Substitutions in a minibinder against Cas2

Our target is the CRISPR-associated endonuclease Cas2 from Succinimonas amylolytica: MNQYVPKNDNNCVYALVIYDIQSDKLRDKFAKMMEGFGYRVQFSAFEVFLPARKFNDLLKQIPKNMDLNRDSVRVYVLRADGKFIFFGQNVRIEKDSLIIL

We start from this 67-residue minibinder: MSYRAKILVNLVKLFSENEPTPKQFFTLLEVALRRWEIWYKEAKTEEEKKSLEKALRIMEEIAKRMQ

Here is the predicted structure of the unmutated complex.
């Protein structure tokens, strides 16, 4: 038997969430929300390993727990062909045409 | 390259292409290097170790360009 293999590999997501949240209070709130989904791996970074449904829940919660005008959150799906999912300020101010893929 | 090595290179490359602040980039680089170290210690074949060493060199080159 292989090491750990989720029952339905197509439904599970391994991802890294990196955030830069300006307010200390909101940053603590964001971190507490993330503790319900995954594990802290650095001061401003969590890893998650979630069924697809729970991963979609996380994506809905992220913008509710940040200031979209001042903060940034980047979600990187950890696959060889993985992509970023981006929330927040850097897309709007620094690069009007930036596409997160 | 091995699957894990590709993940690390792709992570750093995609992040760098999205114009992170220096703080954001160093946060990611620290995470990637910690994960690299774990995966290097877990590697069971010389082929995988060599792939991870190549991934490290690529990550270093990307980081150098971000400086």
């Amino acid at each position: 038997m292989n090491q750990y293999v989720p029952k339905n590999d197509n439904n599970c997501v391994y991802a890294l969430v990196i955030y830069d949240i300006q307010s200390d209070k909101l940053r603590d709130k964001f971190a507490k929300m993330m503790e319900g989904f995954g594990y802290r791996v650095q001061f401003s970074a969590f890893e998650v390993f979630l069924p697809a449904r729970k991963f979609n829940d996380l994506l809905k919660q992220i913008p509710k727990n940040m200031d979209l005008n001042r903060d940034s959150v980047r979600v990187y799906v950890l696959r060889a062909d993985g992509k970023f999912i981006f929330f927040g300020q850097n897309v709007r101010i620094e690069k009007d045409s930036l596409i997160i893929l | 390259m091995s699957y894990r090595a590709k993940i690390l290179v792709n992570l750093v490359k995609l992040f760098s292409e999205n114009e992170p602040t220096p703080k954001q980039f160093f946060t990611l680089l620290e995470v990637a290097l910690r994960r690299w170290e774990i995966w290097y210690k877990e590697a069971k074949t010389e082929e995988e170790k060599k792939s991870l060493e190549k991934a490290l060199r690529i990550m270093e080159e990307i980081a150098k360009r971000m400086q």

The site is mostly β-strand. Cas2 presents nonpolar side chains such as Leu16, Ile18, Tyr76 and Phe84, along with polar Gln42, Glu47 and Arg74 and a loop from Leu78 to Lys83. The binder's first helix lies along that loop and Tyr76, while its second covers Ile18, Val41 and Gln42. Every structure and outcome we discuss is computed, and none is confirmed by experiment.

Trial 1. We begin with F15M, in the first helix, where the binder's Phe15 rests against Arg74 and Phe84 of Cas2. In this variant, predicted recognition of the target is better, so it becomes the current lead. Methionine keeps both partners, and the binder's Leu28 now reaches Phe84. A flexible chain may let neighbouring groups settle more closely than a rigid ring does.

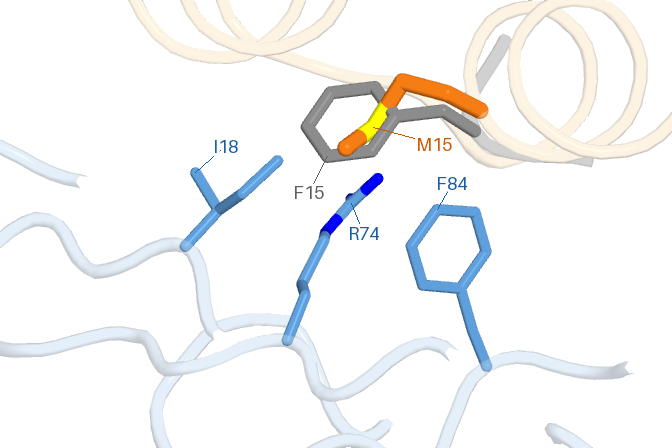
F15M, with the old side chain in gray, the new one in orange, and the target's Ile18, Arg74 and Phe84 in blue. Only one of the repeated predictions is pictured each time, with dashes for its possible hydrogen bonds; the text follows the consensus of the predictions, so the two can differ.

Trial 2. W39F changes a second-helix tryptophan that has no stable contact with Cas2. We annotate it as affinity-reducing in the prediction. Phenylalanine finds no partner either; the binder's Leu11 gains the target's Leu78, but its Leu28 loses Phe84. The effect seems indirect, perhaps through the packing of the binder's own helices.

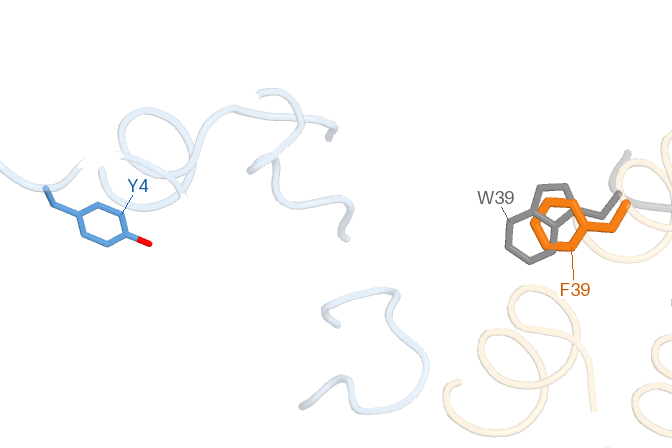
W39F, shown with the target's Tyr4.

Trial 3. Next is Y3W, at the start of the first helix, where Tyr3 sits against the target's Ala80 and hydrogen-bonds to its backbone. Here modelled binding worsens. Tryptophan holds no lasting contact, probably because the broader ring, lacking a hydroxyl, cannot meet the loop in the same way.

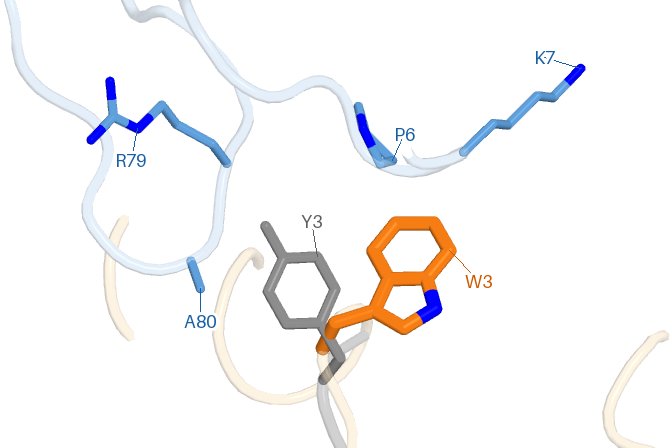
Y3W beside the target's Arg79 and Ala80.

Trial 4. One turn along, I7W replaces an isoleucine nestled against Leu78, Arg79 and Ala80 of Cas2. With this substitution, predicted recognition is far poorer. No reliable bound arrangement emerges, so we have no new contacts to inspect. The indole is plausibly too large for the space beneath the loop.

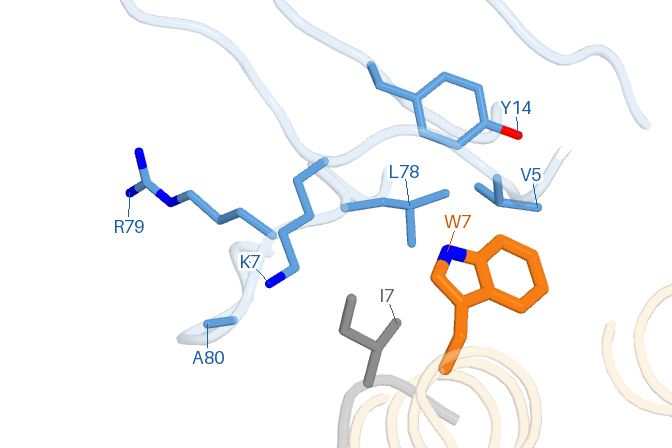
I7W near the target's Leu78, Arg79 and Ala80.

Trial 5. L11I alters a leucine that touches the target's Leu16 and Tyr76, with a backbone hydrogen bond to the latter. The computed verdict is strongly affinity-reducing, and the binder cannot be placed with confidence. These side chains are isomers, so shape is the likely issue: isoleucine branches nearer the backbone and is somewhat less suited to a helix.

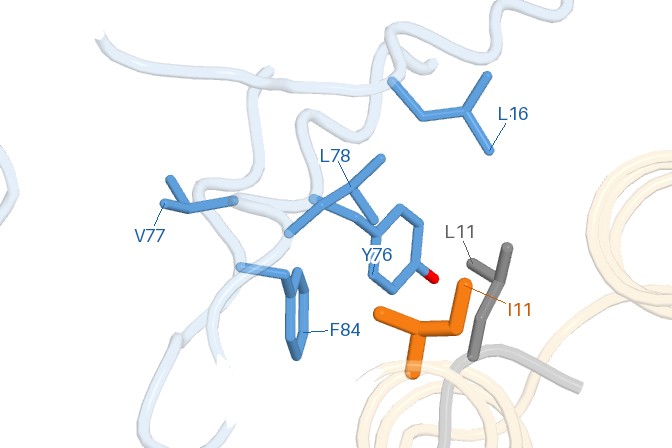
L11I with the target's Leu16, Tyr76 and Leu78.

Trial 6. Now consider N10Y. The binder's Asn10 hydrogen-bonds to Tyr76 of Cas2 and to the backbone of Ala80 and Gly82. Predicted binding worsens sharply, leaving no dependable model of the complex. A small amide can donate and accept hydrogen bonds at close range, and a long aromatic side chain probably cannot reproduce that geometry.

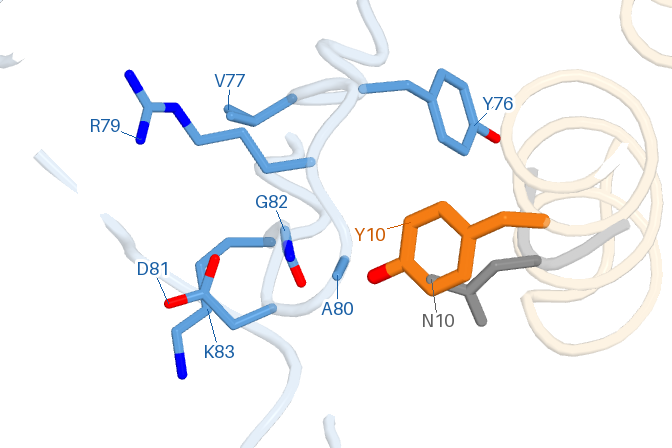
N10Y among the target's Tyr76, Ala80 and Gly82.

Trial 7. W39M returns us to the binder's Trp39, which has no persistent partner on Cas2. In the methionine variant, recognition is expected to be much poorer, and the docking becomes uncertain. Interface contacts do not explain this. Taken with W39F, it suggests that the large ring supports the binder's shape, with phenylalanine a partial stand-in.

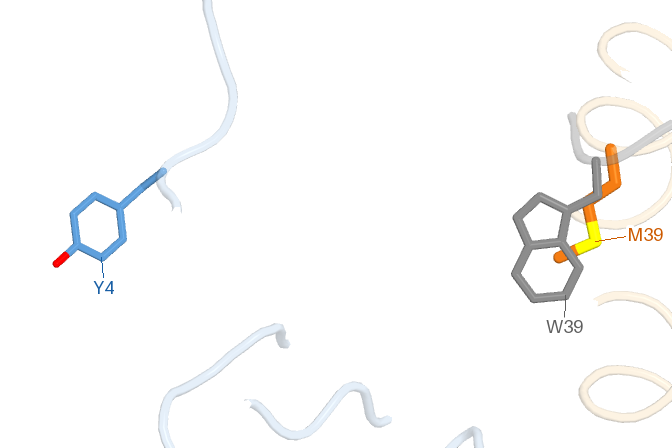
W39M, shown with the target's Tyr4.

Trial 8. N10R puts arginine in place of the asparagine that bonds to the target's Tyr76, Ala80 and Gly82. The prediction marks it as affinity-reducing. Arginine keeps only the Gly82 bond. Nearby, the binder's Leu11 loses its hydrogen bond to Tyr76, while Leu14 and Met15 leave Phe84 for other partners. As with tyrosine, a longer side chain seems to disturb a closely fitted polar site.

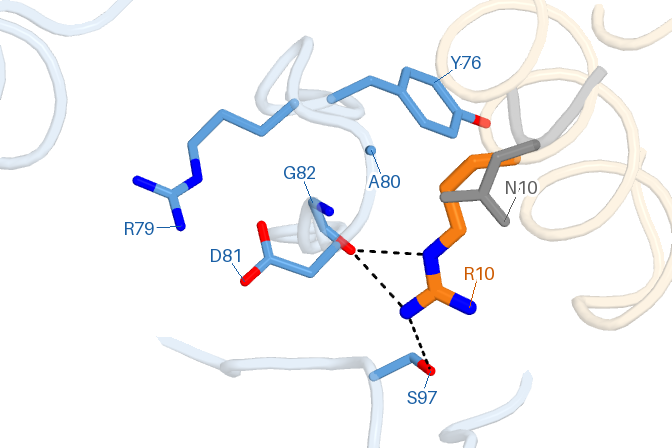
N10R near the target's Tyr76, Ala80 and Gly82.

Trial 9. With I7L we revisit the isoleucine lying against Leu78, Arg79 and Ala80 of Cas2. Computed binding falls steeply, and no convincing complex forms in the model. Leucine is no larger, so bulk alone cannot account for both results here. The loop appears to need isoleucine's particular branching.

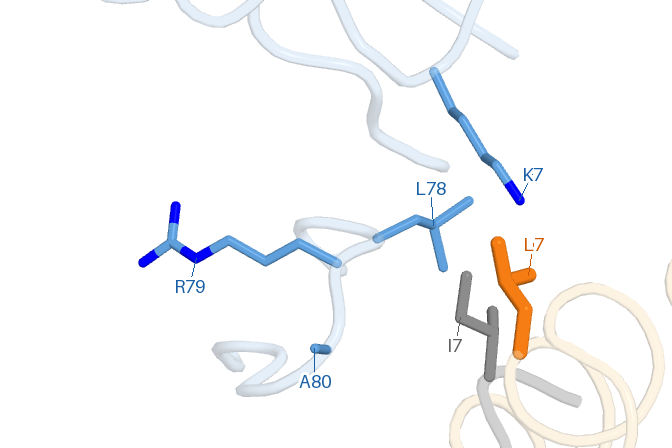
I7L beside the target's Leu78, Arg79 and Ala80.

Trial 10. V31A trims a second-helix valine that contacts the target's Leu16 and Val41. In this variant, modelled recognition is better, and we carry it forward with F15M as the current lead. Alanine touches only Leu16, while the binder's Trp39 now meets the target's Tyr14. A smaller residue that readily forms helices may let this helix seat more comfortably on the strands.

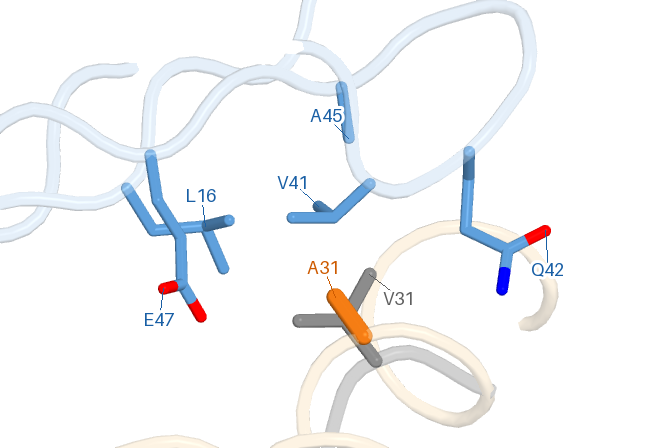
V31A facing the target's Leu16, Val41 and Gln42.

Trial 11. R35H changes a second-helix arginine that forms a salt bridge with Glu47 of Cas2, hydrogen-bonds to Tyr14 and Tyr39, and leans on Tyr14. We class it as strongly affinity-reducing in the model, which finds no trustworthy placement. Histidine is shorter and mostly uncharged at neutral pH, so it likely lacks both the reach and the charge for this network.

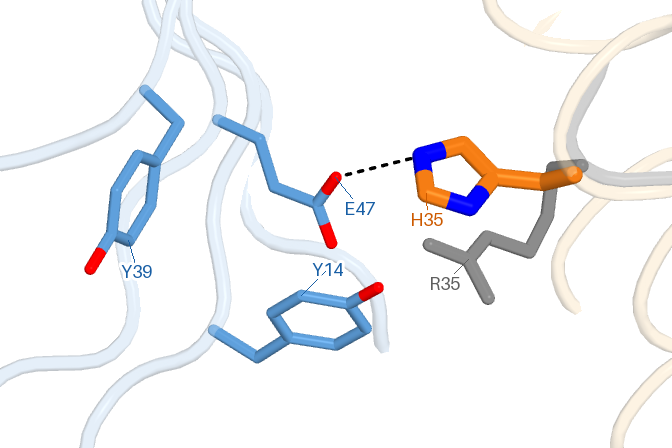
R35H with the target's Tyr14, Tyr39 and Glu47.

Trial 12. Earlier in that helix, T27Q replaces a threonine tucked against the target's Ile18 and Ser44. Binding is predicted to worsen greatly, and the binder's position is left unresolved. Glutamine is longer and lacks threonine's methyl group, which may make it a poor match for a snug, partly nonpolar spot.

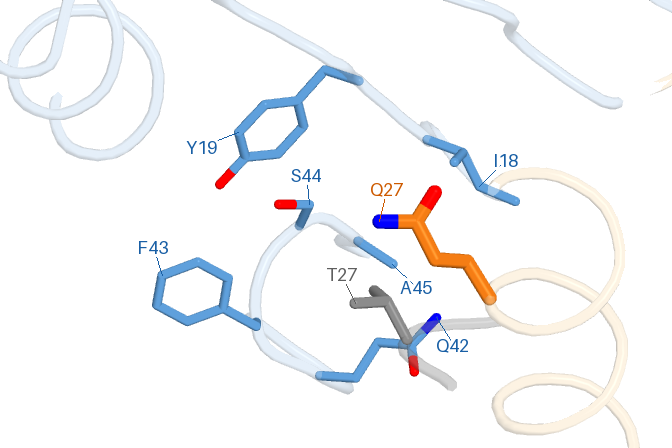
T27Q near the target's Ile18, Gln42 and Ser44.

Trial 13. E30N concerns a second-helix glutamate lying against Gln42 of Cas2. With asparagine, predicted recognition improves, and the substitution joins F15M and V31A in the current lead. The Gln42 contact remains and nothing new appears, so contacts do not explain the gain. A shorter, neutral side chain may simply cost less to bury partially.

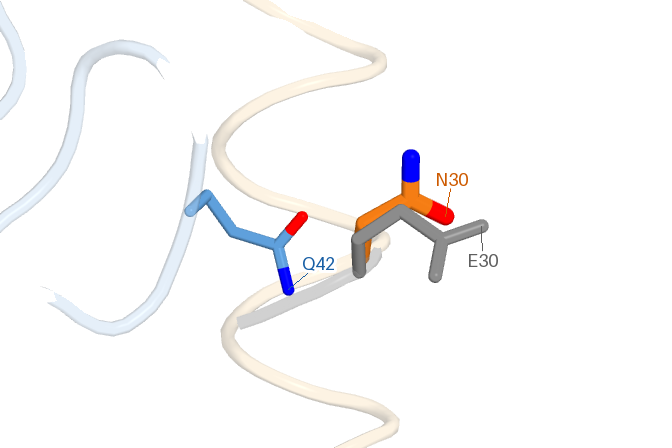
E30N beside the target's Gln42.

Trial 14. T27D tests the binder's Thr27 again, which now touches the target's Ile18, Gln42 and Ser44. Our computed annotation is affinity-reducing. Aspartate only grazes those residues, although the binder's Lys23 gains a hydrogen bond to Ser44. Like glutamine, it brings a polar end group where threonine's compact, partly nonpolar shape seems to fit better.

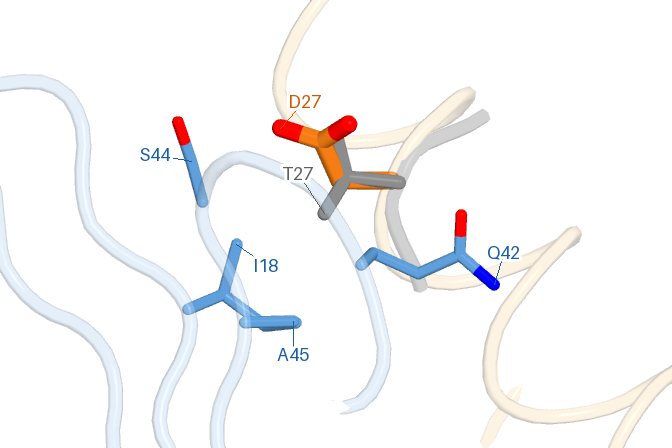
T27D with the target's Ile18, Gln42 and Ser44.

Trial 15. A31V restores valine, now beside Asn30, in place of the alanine touching the target's Leu16. Modelled binding worsens a great deal. Valine adds Val41 and Gln42 of Cas2, and the binder's Ile7 gains Ala80, but its Thr27 loses Ile18 and Ser44, and its Asn30 loses Gln42. The extra bulk probably props the helix away from the surface, which agrees with trial 10.

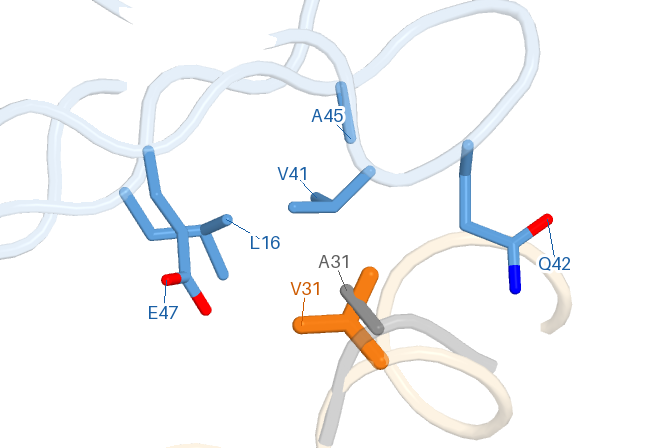
A31V facing the target's Leu16, Val41 and Gln42.

Trial 16. E17R reverses the charge at the end of the first helix, where Glu17 makes no sustained contact with Cas2. In this variant, expected recognition is poorer. Arginine lies against the target's Phe84 and makes a backbone hydrogen bond with Arg74, which trades contact with the binder's Met15 for Pro20. Positive charge near the target's arginines may outweigh the added contacts.

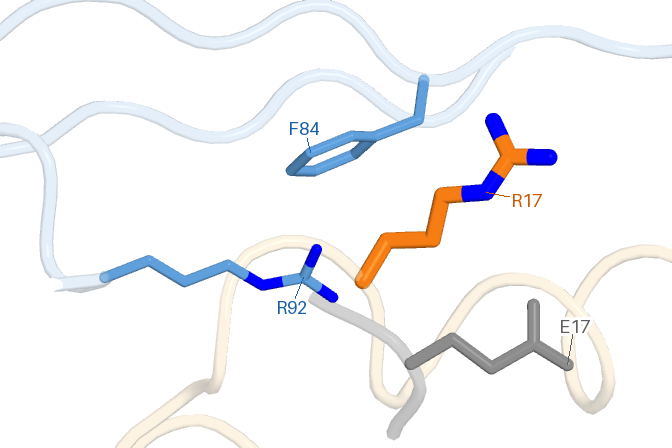
E17R near the target's Phe84 and Arg92.

Trial 17. E17K places lysine at that same unengaged glutamate. It too is annotated as affinity-reducing by prediction. Lysine makes the same contacts as arginine, and the binder's Met15 again gives up Arg74 to Pro20; its Thr21 also gains the target's Val91, while its Thr27 loses Ser44. The shared pattern points to the charge reversal, or the local rearrangement accompanying it.

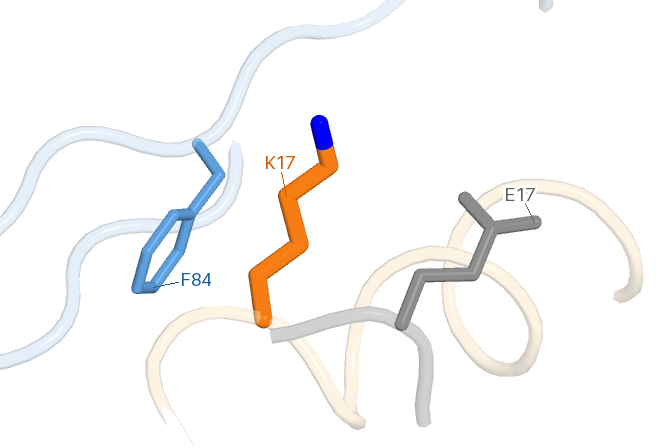
E17K near the target's Phe84, with the old binder laid onto the new pose.

Trial 18. R4W replaces a first-helix arginine that has no regular partner on Cas2. Computed binding drops heavily. Tryptophan does find contacts, with Tyr4 and Val5 near the target's N-terminus. Engaging that segment may compromise the main interface, although the contacts do not show how.

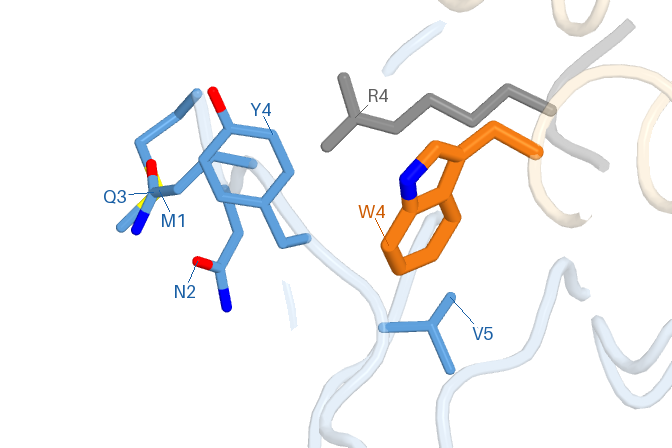
R4W alongside the target's N-terminal residues, Met1 to Val5.

Trial 19. R4A shortens the same arginine, which does not steadily touch Cas2. In the alanine variant, predicted recognition is about the same, and the current lead stays. Alanine also has no partner, and the binder's Thr27 slips from the target's Ser44. Arginine thus seems dispensable, so the tryptophan result more likely reflects the added ring than the lost charge.

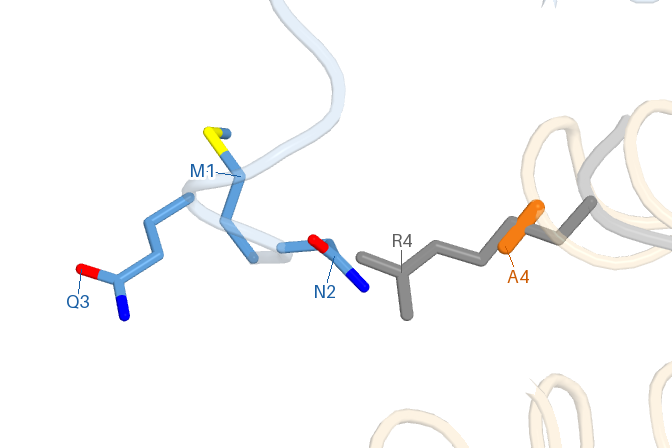
R4A near the target's Met1, Asn2 and Gln3.

The best design overall carries F15M, E30N and V31A: MSYRAKILVNLVKLMSENEPTPKQFFTLLNAALRRWEIWYKEAKTEEEKKSLEKALRIMEEIAKRMQ

Its interface is modelled with confidence, and it is predicted to bind far better than our starting design.

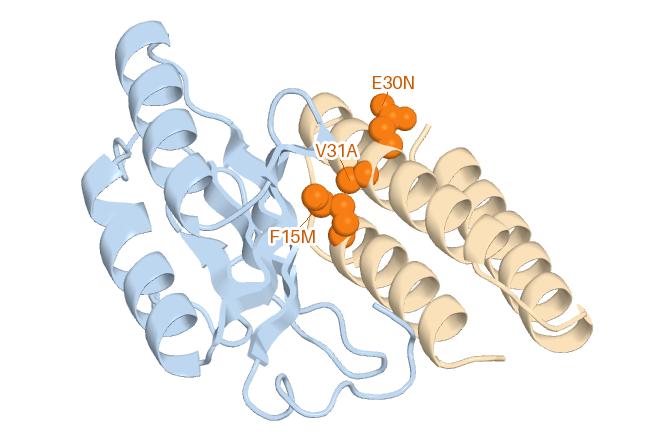
The final complex, with the target in pale blue, the binder in pale orange, and the side chains changed by F15M, E30N and V31A as orange spheres.

So what does Cas2 want from a binder? On the first helix, the predictions favor precise shapes: Tyr3 and Ile7 against the target's Leu78 to Ala80, a compact Asn10 bonding to the backbone of Gly82, Leu11 over Leu16 and Tyr76, and a flexible Met15 against Arg74 and Tyr76.

On the second helix, they favor small side chains close to the target, with Thr27 on Ile18, a neutral Asn30 on Gln42 and Ala31 on Leu16. Beyond these, the long, charged Arg35 reaches the target's Glu47 and Tyr14, and Trp39 is worth keeping despite its scant contact.

They disfavor swapping leucine and isoleucine at binder positions 7 and 11, larger side chains at 10, 27 and 31, an acid at 27, positive charge at 17, and tryptophan at 3 or 4. Against this surface, a close fit appears to matter more than additional contacts.